Engineer: The target is a bacterial protein containing a colicin D immunity protein domain.

Target sequence: MTKREQLYYLLEAFKRGEYDIPTFCEAYQDVFYPDIPYDELTHSELAVFDALGEVVARFSPHEDDFKACPGFYRTAKEIEAAIQKASSDLSKQS

Starting binder, a 69-residue minibinder: GHNEVVKRILEIIENYDDEEAVDLVIEVLDESGLSDEQIDRLYYIAMSQAHKKGYGEFFKRLVEWKKRR

In silico complex, binder last:
Amino acid sequence: MTKREQLYYLLEAFKRGEYDIPTFCEAYQDVFYPDIPYDELTHSELAVFDALGEVVARFSPHEDDFKACPGFYRTAKEIEAAIQKASSDLSKQS
Amino acid sequence: GHNEVVKRILEIIENYDDEEAVDLVIEVLDESGLSDEQIDRLYYIAMSQAHKKGYGEFFKRLVEWKKRR
Repeated sequence: MTKREQLYYLLEAFKRGEYDIPTFCEAYQDVFYPDIPYDELTHSELAVFDALGEVVARFSPHEDDFKACPGFYRTAKEIEAAIQKASSDLSKQS
Repeated sequence: GHNEVVKRILEIIENYDDEEAVDLVIEVLDESGLSDEQIDRLYYIAMSQAHKKGYGEFFKRLVEWKKRR
């Protein structure tokens, strides 16, 4: 399975309810970040997955994080919205 | 705690170039005393922020550092 296929799989699996937010965030970062798949993605696809990765990396379930670093961390609701936006943006490409 | 380290990592990435930034970030993480779980969180934060700035050597060296841990 290519990294491109894994990224699309994760979006669809989340949509099907197979992942909760913390598990999605961990899986997504593990696929995308160690070796970003520049060779497999179009510029438009890369921009979408990169934007999602930045939001995902800032996910926190902990209230103290939001107090300590105002404006940096993202809630589960914000992650869900970012996933939906990414899926929407990808469906509009072509 | 870990949020003091997060703030330091963000400051480093903002103010230092690619190779200098990763040297400093690795030093901060190594000296942090944070748990493996917190290190994993900060690792991805650092990678996402460095990628945003186009820091290629940072990325490569941080991945290598993580593997050696």

What does the site look like?

Analyst: It is largely acidic, with exposed aromatic rings. The binder's helix 1 meets target D65, A68, C69, F72 and Y73. Helix 3 runs past target Y33, D50 and E54, and helix 4 covers the target loop holding P34 and I36. All structures and binding effects here are computed, not measured, and may be mistaken.

Engineer: The starting design is our baseline. What does M47→K, in helix 3, do in the first round?

Analyst: It is predicted to destabilize the complex severely. M47 lies against target Y33, and with lysine there is no reliable binding pose to inspect. A charge may be poorly tolerated against that ring.

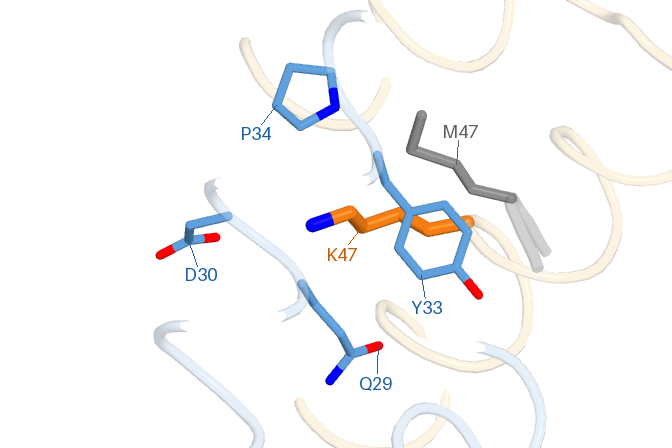
Binder M47→K near target Y33 and P34, with the old side chain gray, the new one orange and target residues blue. Throughout, dashed lines are the polar contacts of just the one model drawn; only those that persist from model to model count as bonds in the text.

Engineer: And F59→M, in helix 4?

Analyst: This mutation is predicted to stabilize the complex and enters the baseline. Phenylalanine touches target Y33 and I36, while methionine keeps only I36. A flexible hydrophobic chain may fit the loop better than a rigid ring.

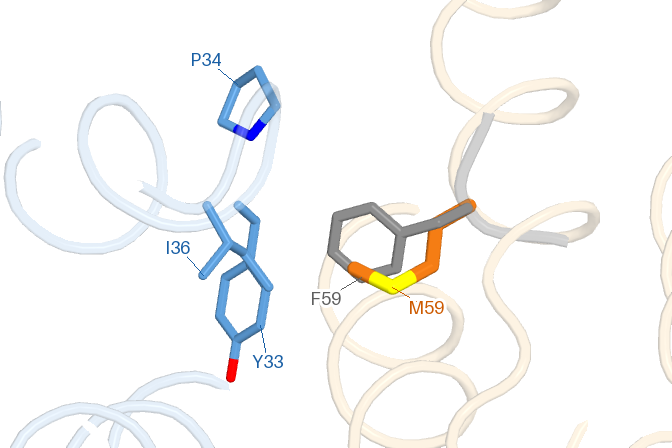
Binder F59→M with target Y33, P34 and I36.

Engineer: How about Q49→E, in helix 3?

Analyst: The prediction is a more stable complex, so E49 is carried forward. Glutamine only grazes target E54 and F72. Glutamate forms a salt bridge with target R58, which probably outweighs its closeness to the negative E54. Binder M47 also gains contact with target P34, while binder S48 leaves Y33.

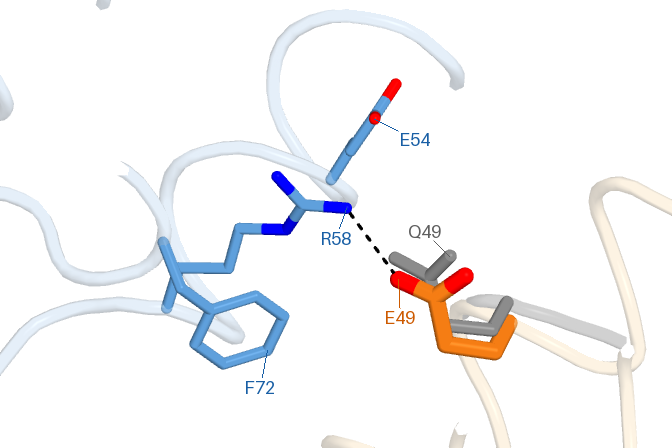
Binder Q49→E with target E54, R58 and F72.

Engineer: What happens with K52→Q, a helical turn further along?

Analyst: It is predicted to destabilize the complex, and K52 stays. Lysine rests against target E54 and forms a salt bridge with it, though it also sits near the positive R58. Glutamine keeps the packing without the charge pairing, and binder M47 loses P34. Either loss might contribute.

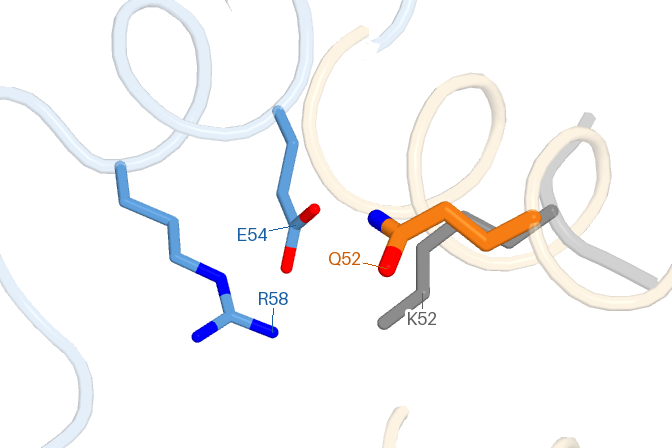
Binder K52→Q with target E54 and R58.

Engineer: And K52→Y?

Analyst: Strong destabilization is predicted. Tyrosine makes no lasting contact with the target, and binder H51 comes away from target Y33. The bulky ring may disturb its neighbor.

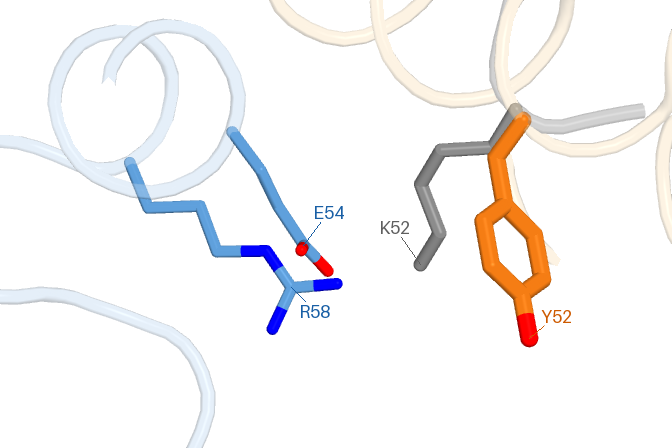
Binder K52→Y with target E54 and R58.

Engineer: What about V6→G, in helix 1?

Analyst: The complex is predicted to be much less stable. Valine only brushes target F72 and Y73, and glycine loses even that. Binder K7 also slips off target C69, and binder Y44 off Y33. Glycine favors helices poorly, so it may loosen the structure that positions these residues.

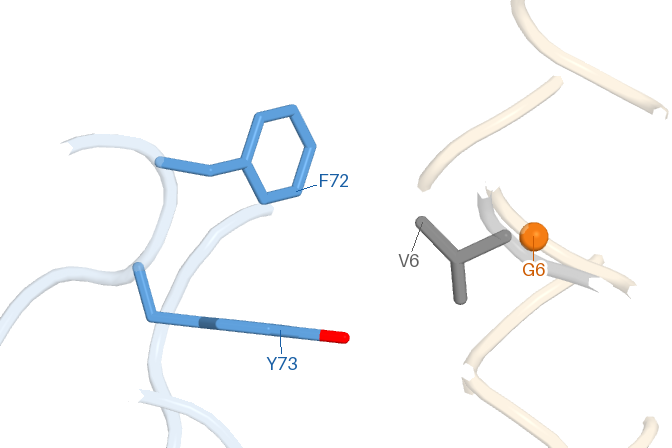
Binder V6→G with target F72 and Y73.

Engineer: How does N3→Q, in the same helix, fare?

Analyst: It is predicted to destabilize the complex greatly. Asparagine hydrogen-bonds to target D65 and Y73 while nestling against A68, C69 and Y73. Glutamine keeps only the packing on A68 and C69, and binder K7 loses its contacts. New hydrogen bonds elsewhere, including to target H62, do not compensate. The longer chain probably misplaces the amide.

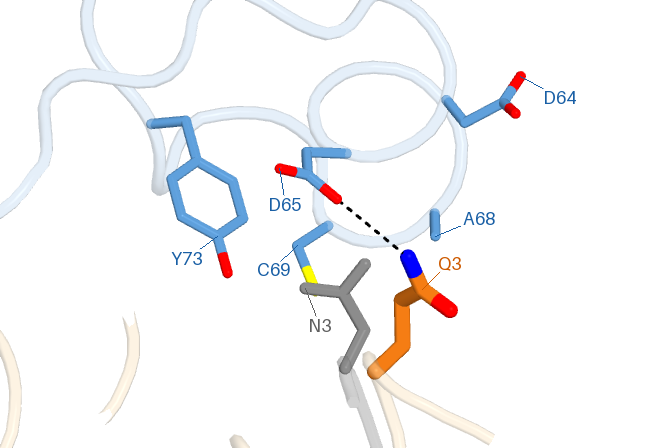
Binder N3→Q with target D65, A68, C69 and Y73.

Engineer: Back in helix 3, what does K52→M do?

Analyst: The mutation is predicted to destabilize the complex. Like glutamine, methionine lies along target E54 without a salt bridge, so that packing alone appears insufficient to replace lysine.

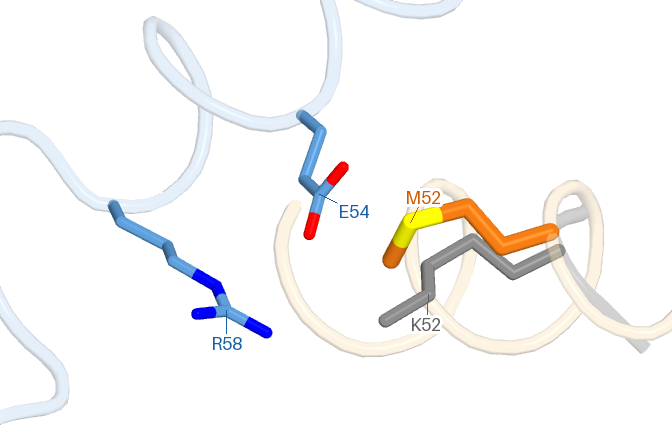
Binder K52→M with target E54 and R58.

Engineer: And N3→D?

Analyst: A large loss of stability is predicted. Aspartate makes neither the D65 nor the Y73 hydrogen bond and only skims target A68 and C69. Binder K7 again loses its hold. Aspartate has asparagine's size, but it lacks the amide donor and brings negative charge toward target D65. Together with glutamine, this suggests that both length and chemistry matter.

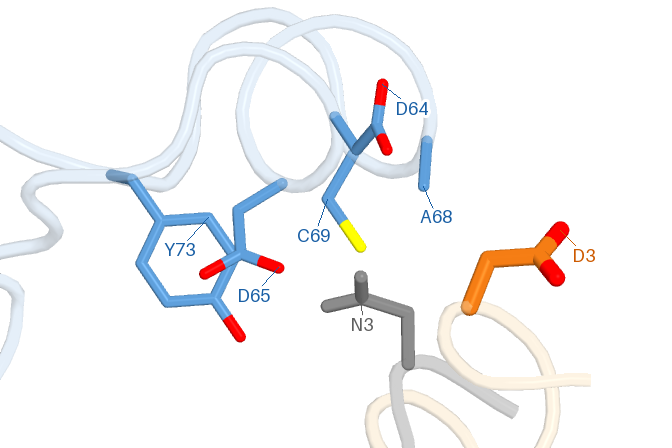
Binder N3→D with target D65, A68, C69 and Y73.

Engineer: What comes of K7→E, also in helix 1?

Analyst: It is predicted to destabilize the complex sharply. Lysine hydrogen-bonds to the backbone of target A68 and leans on C69, whereas glutamate holds no stable contact. Binder Y44 also loses target Y33, and binder H51 loses Y38. A carboxylate may be unwelcome near this acidic stretch.

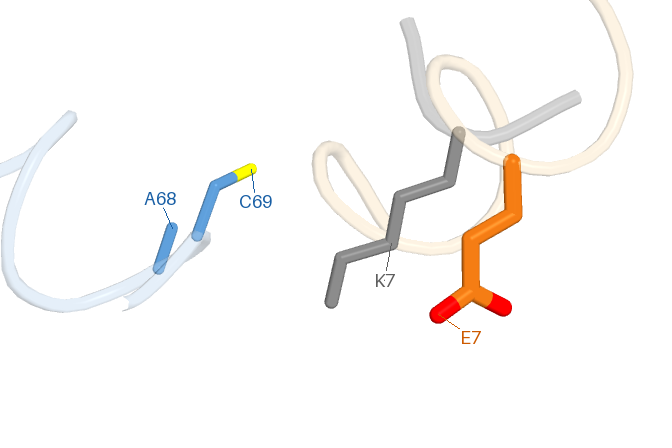
Binder K7→E with target A68 and C69.

Engineer: How about H51→R, in helix 3?

Analyst: Predicted stability is about unchanged, so H51 remains. Histidine sits against target Y33, I36, Y38 and D50, hydrogen-bonding to D50. Arginine keeps that packing, forms a salt bridge with D50 and hydrogen-bonds to Y38. Binder M47 loses P34, which may offset those gains.

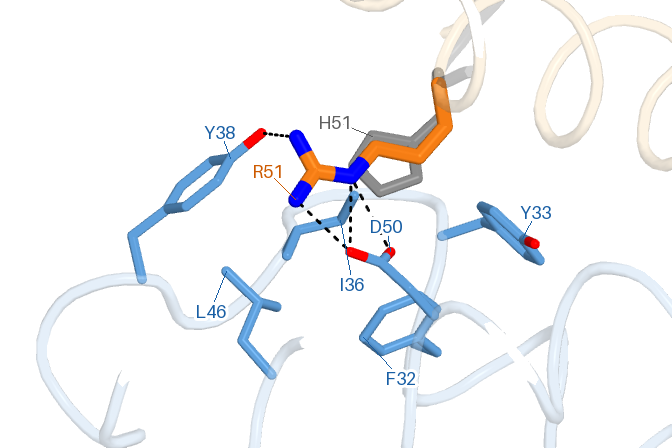
Binder H51→R with target Y33, I36, Y38 and D50.

Engineer: And E49→D?

Analyst: This is predicted to destabilize the complex, and E49 stays. Aspartate retains the salt bridge with target R58 and avoids E54, yet binder M47 loses P34 while binder S48 returns to Y33. The shorter chain may shift helix 3 to reach R58.

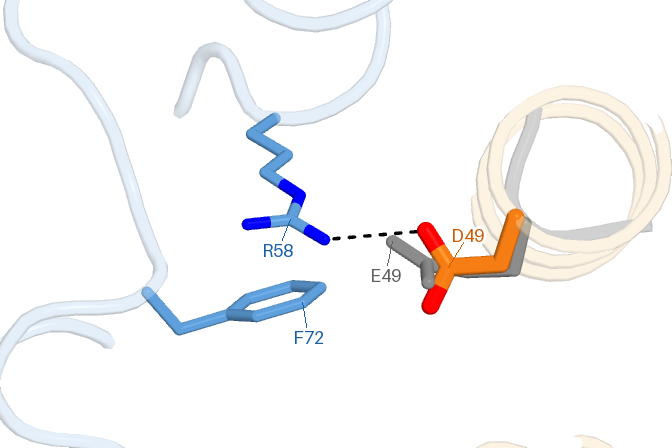
Binder E49→D with target R58 and F72.

Engineer: What does V63→A do in helix 4?

Analyst: It is predicted to stabilize the complex, and A63 joins M59 and E49 in the baseline. Both side chains touch target P34, so the contacts do not explain the gain. Alanine may help by favoring the helix or fitting more closely.

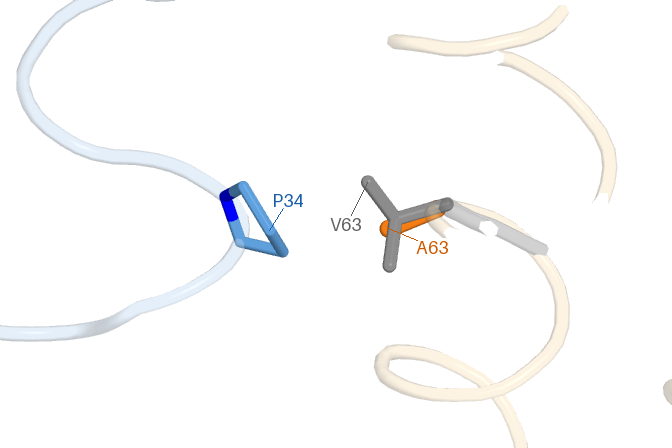
Binder V63→A with target P34.

Engineer: On that baseline, what about K52→R?

Analyst: No real change in stability is predicted, and lysine is kept. Arginine preserves the positive charge and rests on target E54, but forms no salt bridge.

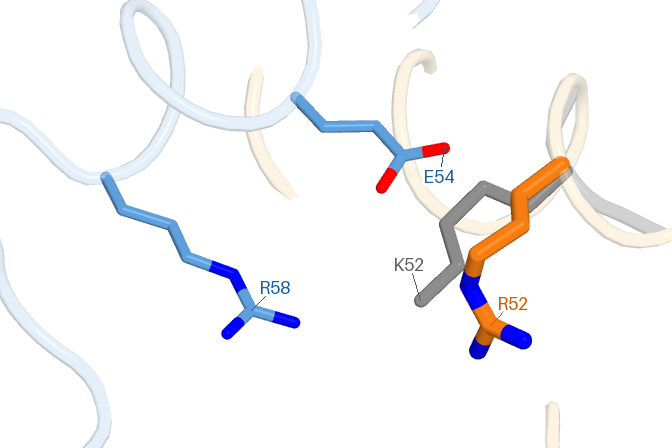
Binder K52→R with target E54 and R58.

Engineer: And K52→S?

Analyst: It is predicted to leave the complex about as stable, so the baseline stands. Serine has no persistent target contact, which makes the E54 salt bridge look dispensable, at least with A63 present. The contacts do not explain why glutamine and methionine fare worse, though they are compared with an earlier baseline.

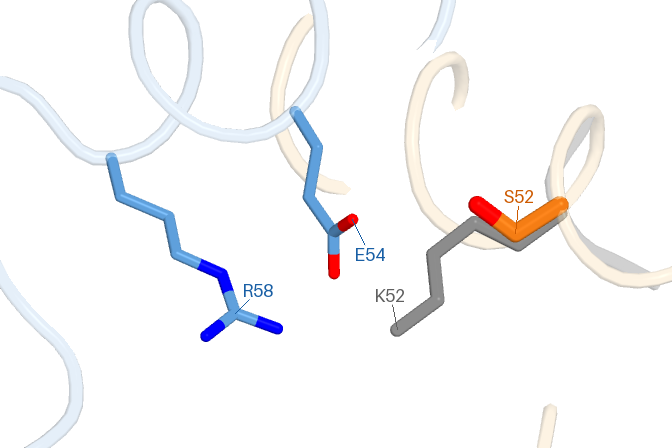
Binder K52→S with target E54 and R58.

Engineer: What is the effect of K7→V?

Analyst: The predicted effect is roughly neutral, and K7 remains. Valine gives up the hydrogen bond to target A68 and only grazes C69. Glutamate's penalty therefore probably comes from its charge more than from losing lysine's contacts.

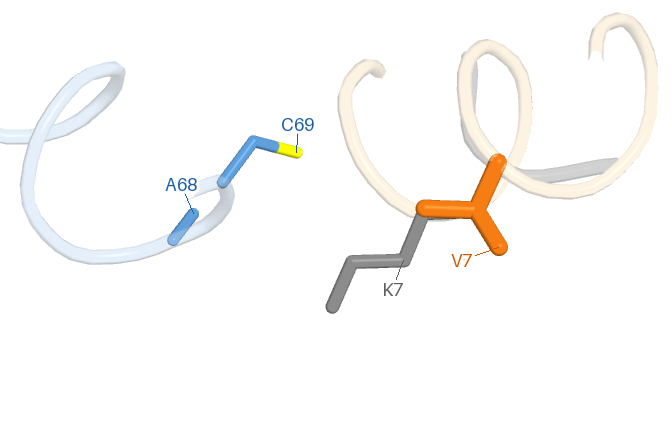
Binder K7→V with target A68 and C69.

Engineer: Which design is best overall?

Analyst: The one carrying Q49→E, F59→M and V63→A. It is predicted to form a much more stable complex than the starting design, with a confidently modelled interface.

Its sequence: GHNEVVKRILEIIENYDDEEAVDLVIEVLDESGLSDEQIDRLYYIAMSEAHKKGYGEFMKRLAEWKKRR

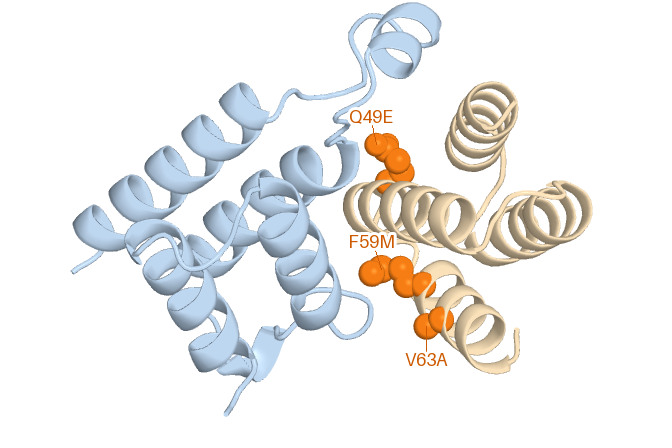
The final complex, with the target pale blue, the binder pale orange and the side chains that differ from the start as orange spheres.

Engineer: So what does this target want from a binder?

Analyst: The predictions favor asparagine at binder position 3, bonding to target D65 and Y73, with valine kept at 6. In helix 3 they favor methionine at 47 against target Y33 and P34, glutamate at 49 to reach R58, and histidine or arginine at 51 beside D50. Over the target's P34 and I36 loop, they prefer slimmer hydrophobic side chains: methionine at 59 and alanine at 63.

Binder H2 and R41 also engage target D65, L10 and I45 cover F72, and Y44 meets Q29 and Y33, but no round varies them. Position 7 accepts lysine or valine, and 52 accepts lysine, arginine or serine.

The predictions argue against acids at 3 or 7, glutamine at 3, glycine at 6, lysine at 47, aspartate at 49, and glutamine, methionine or especially tyrosine at 52.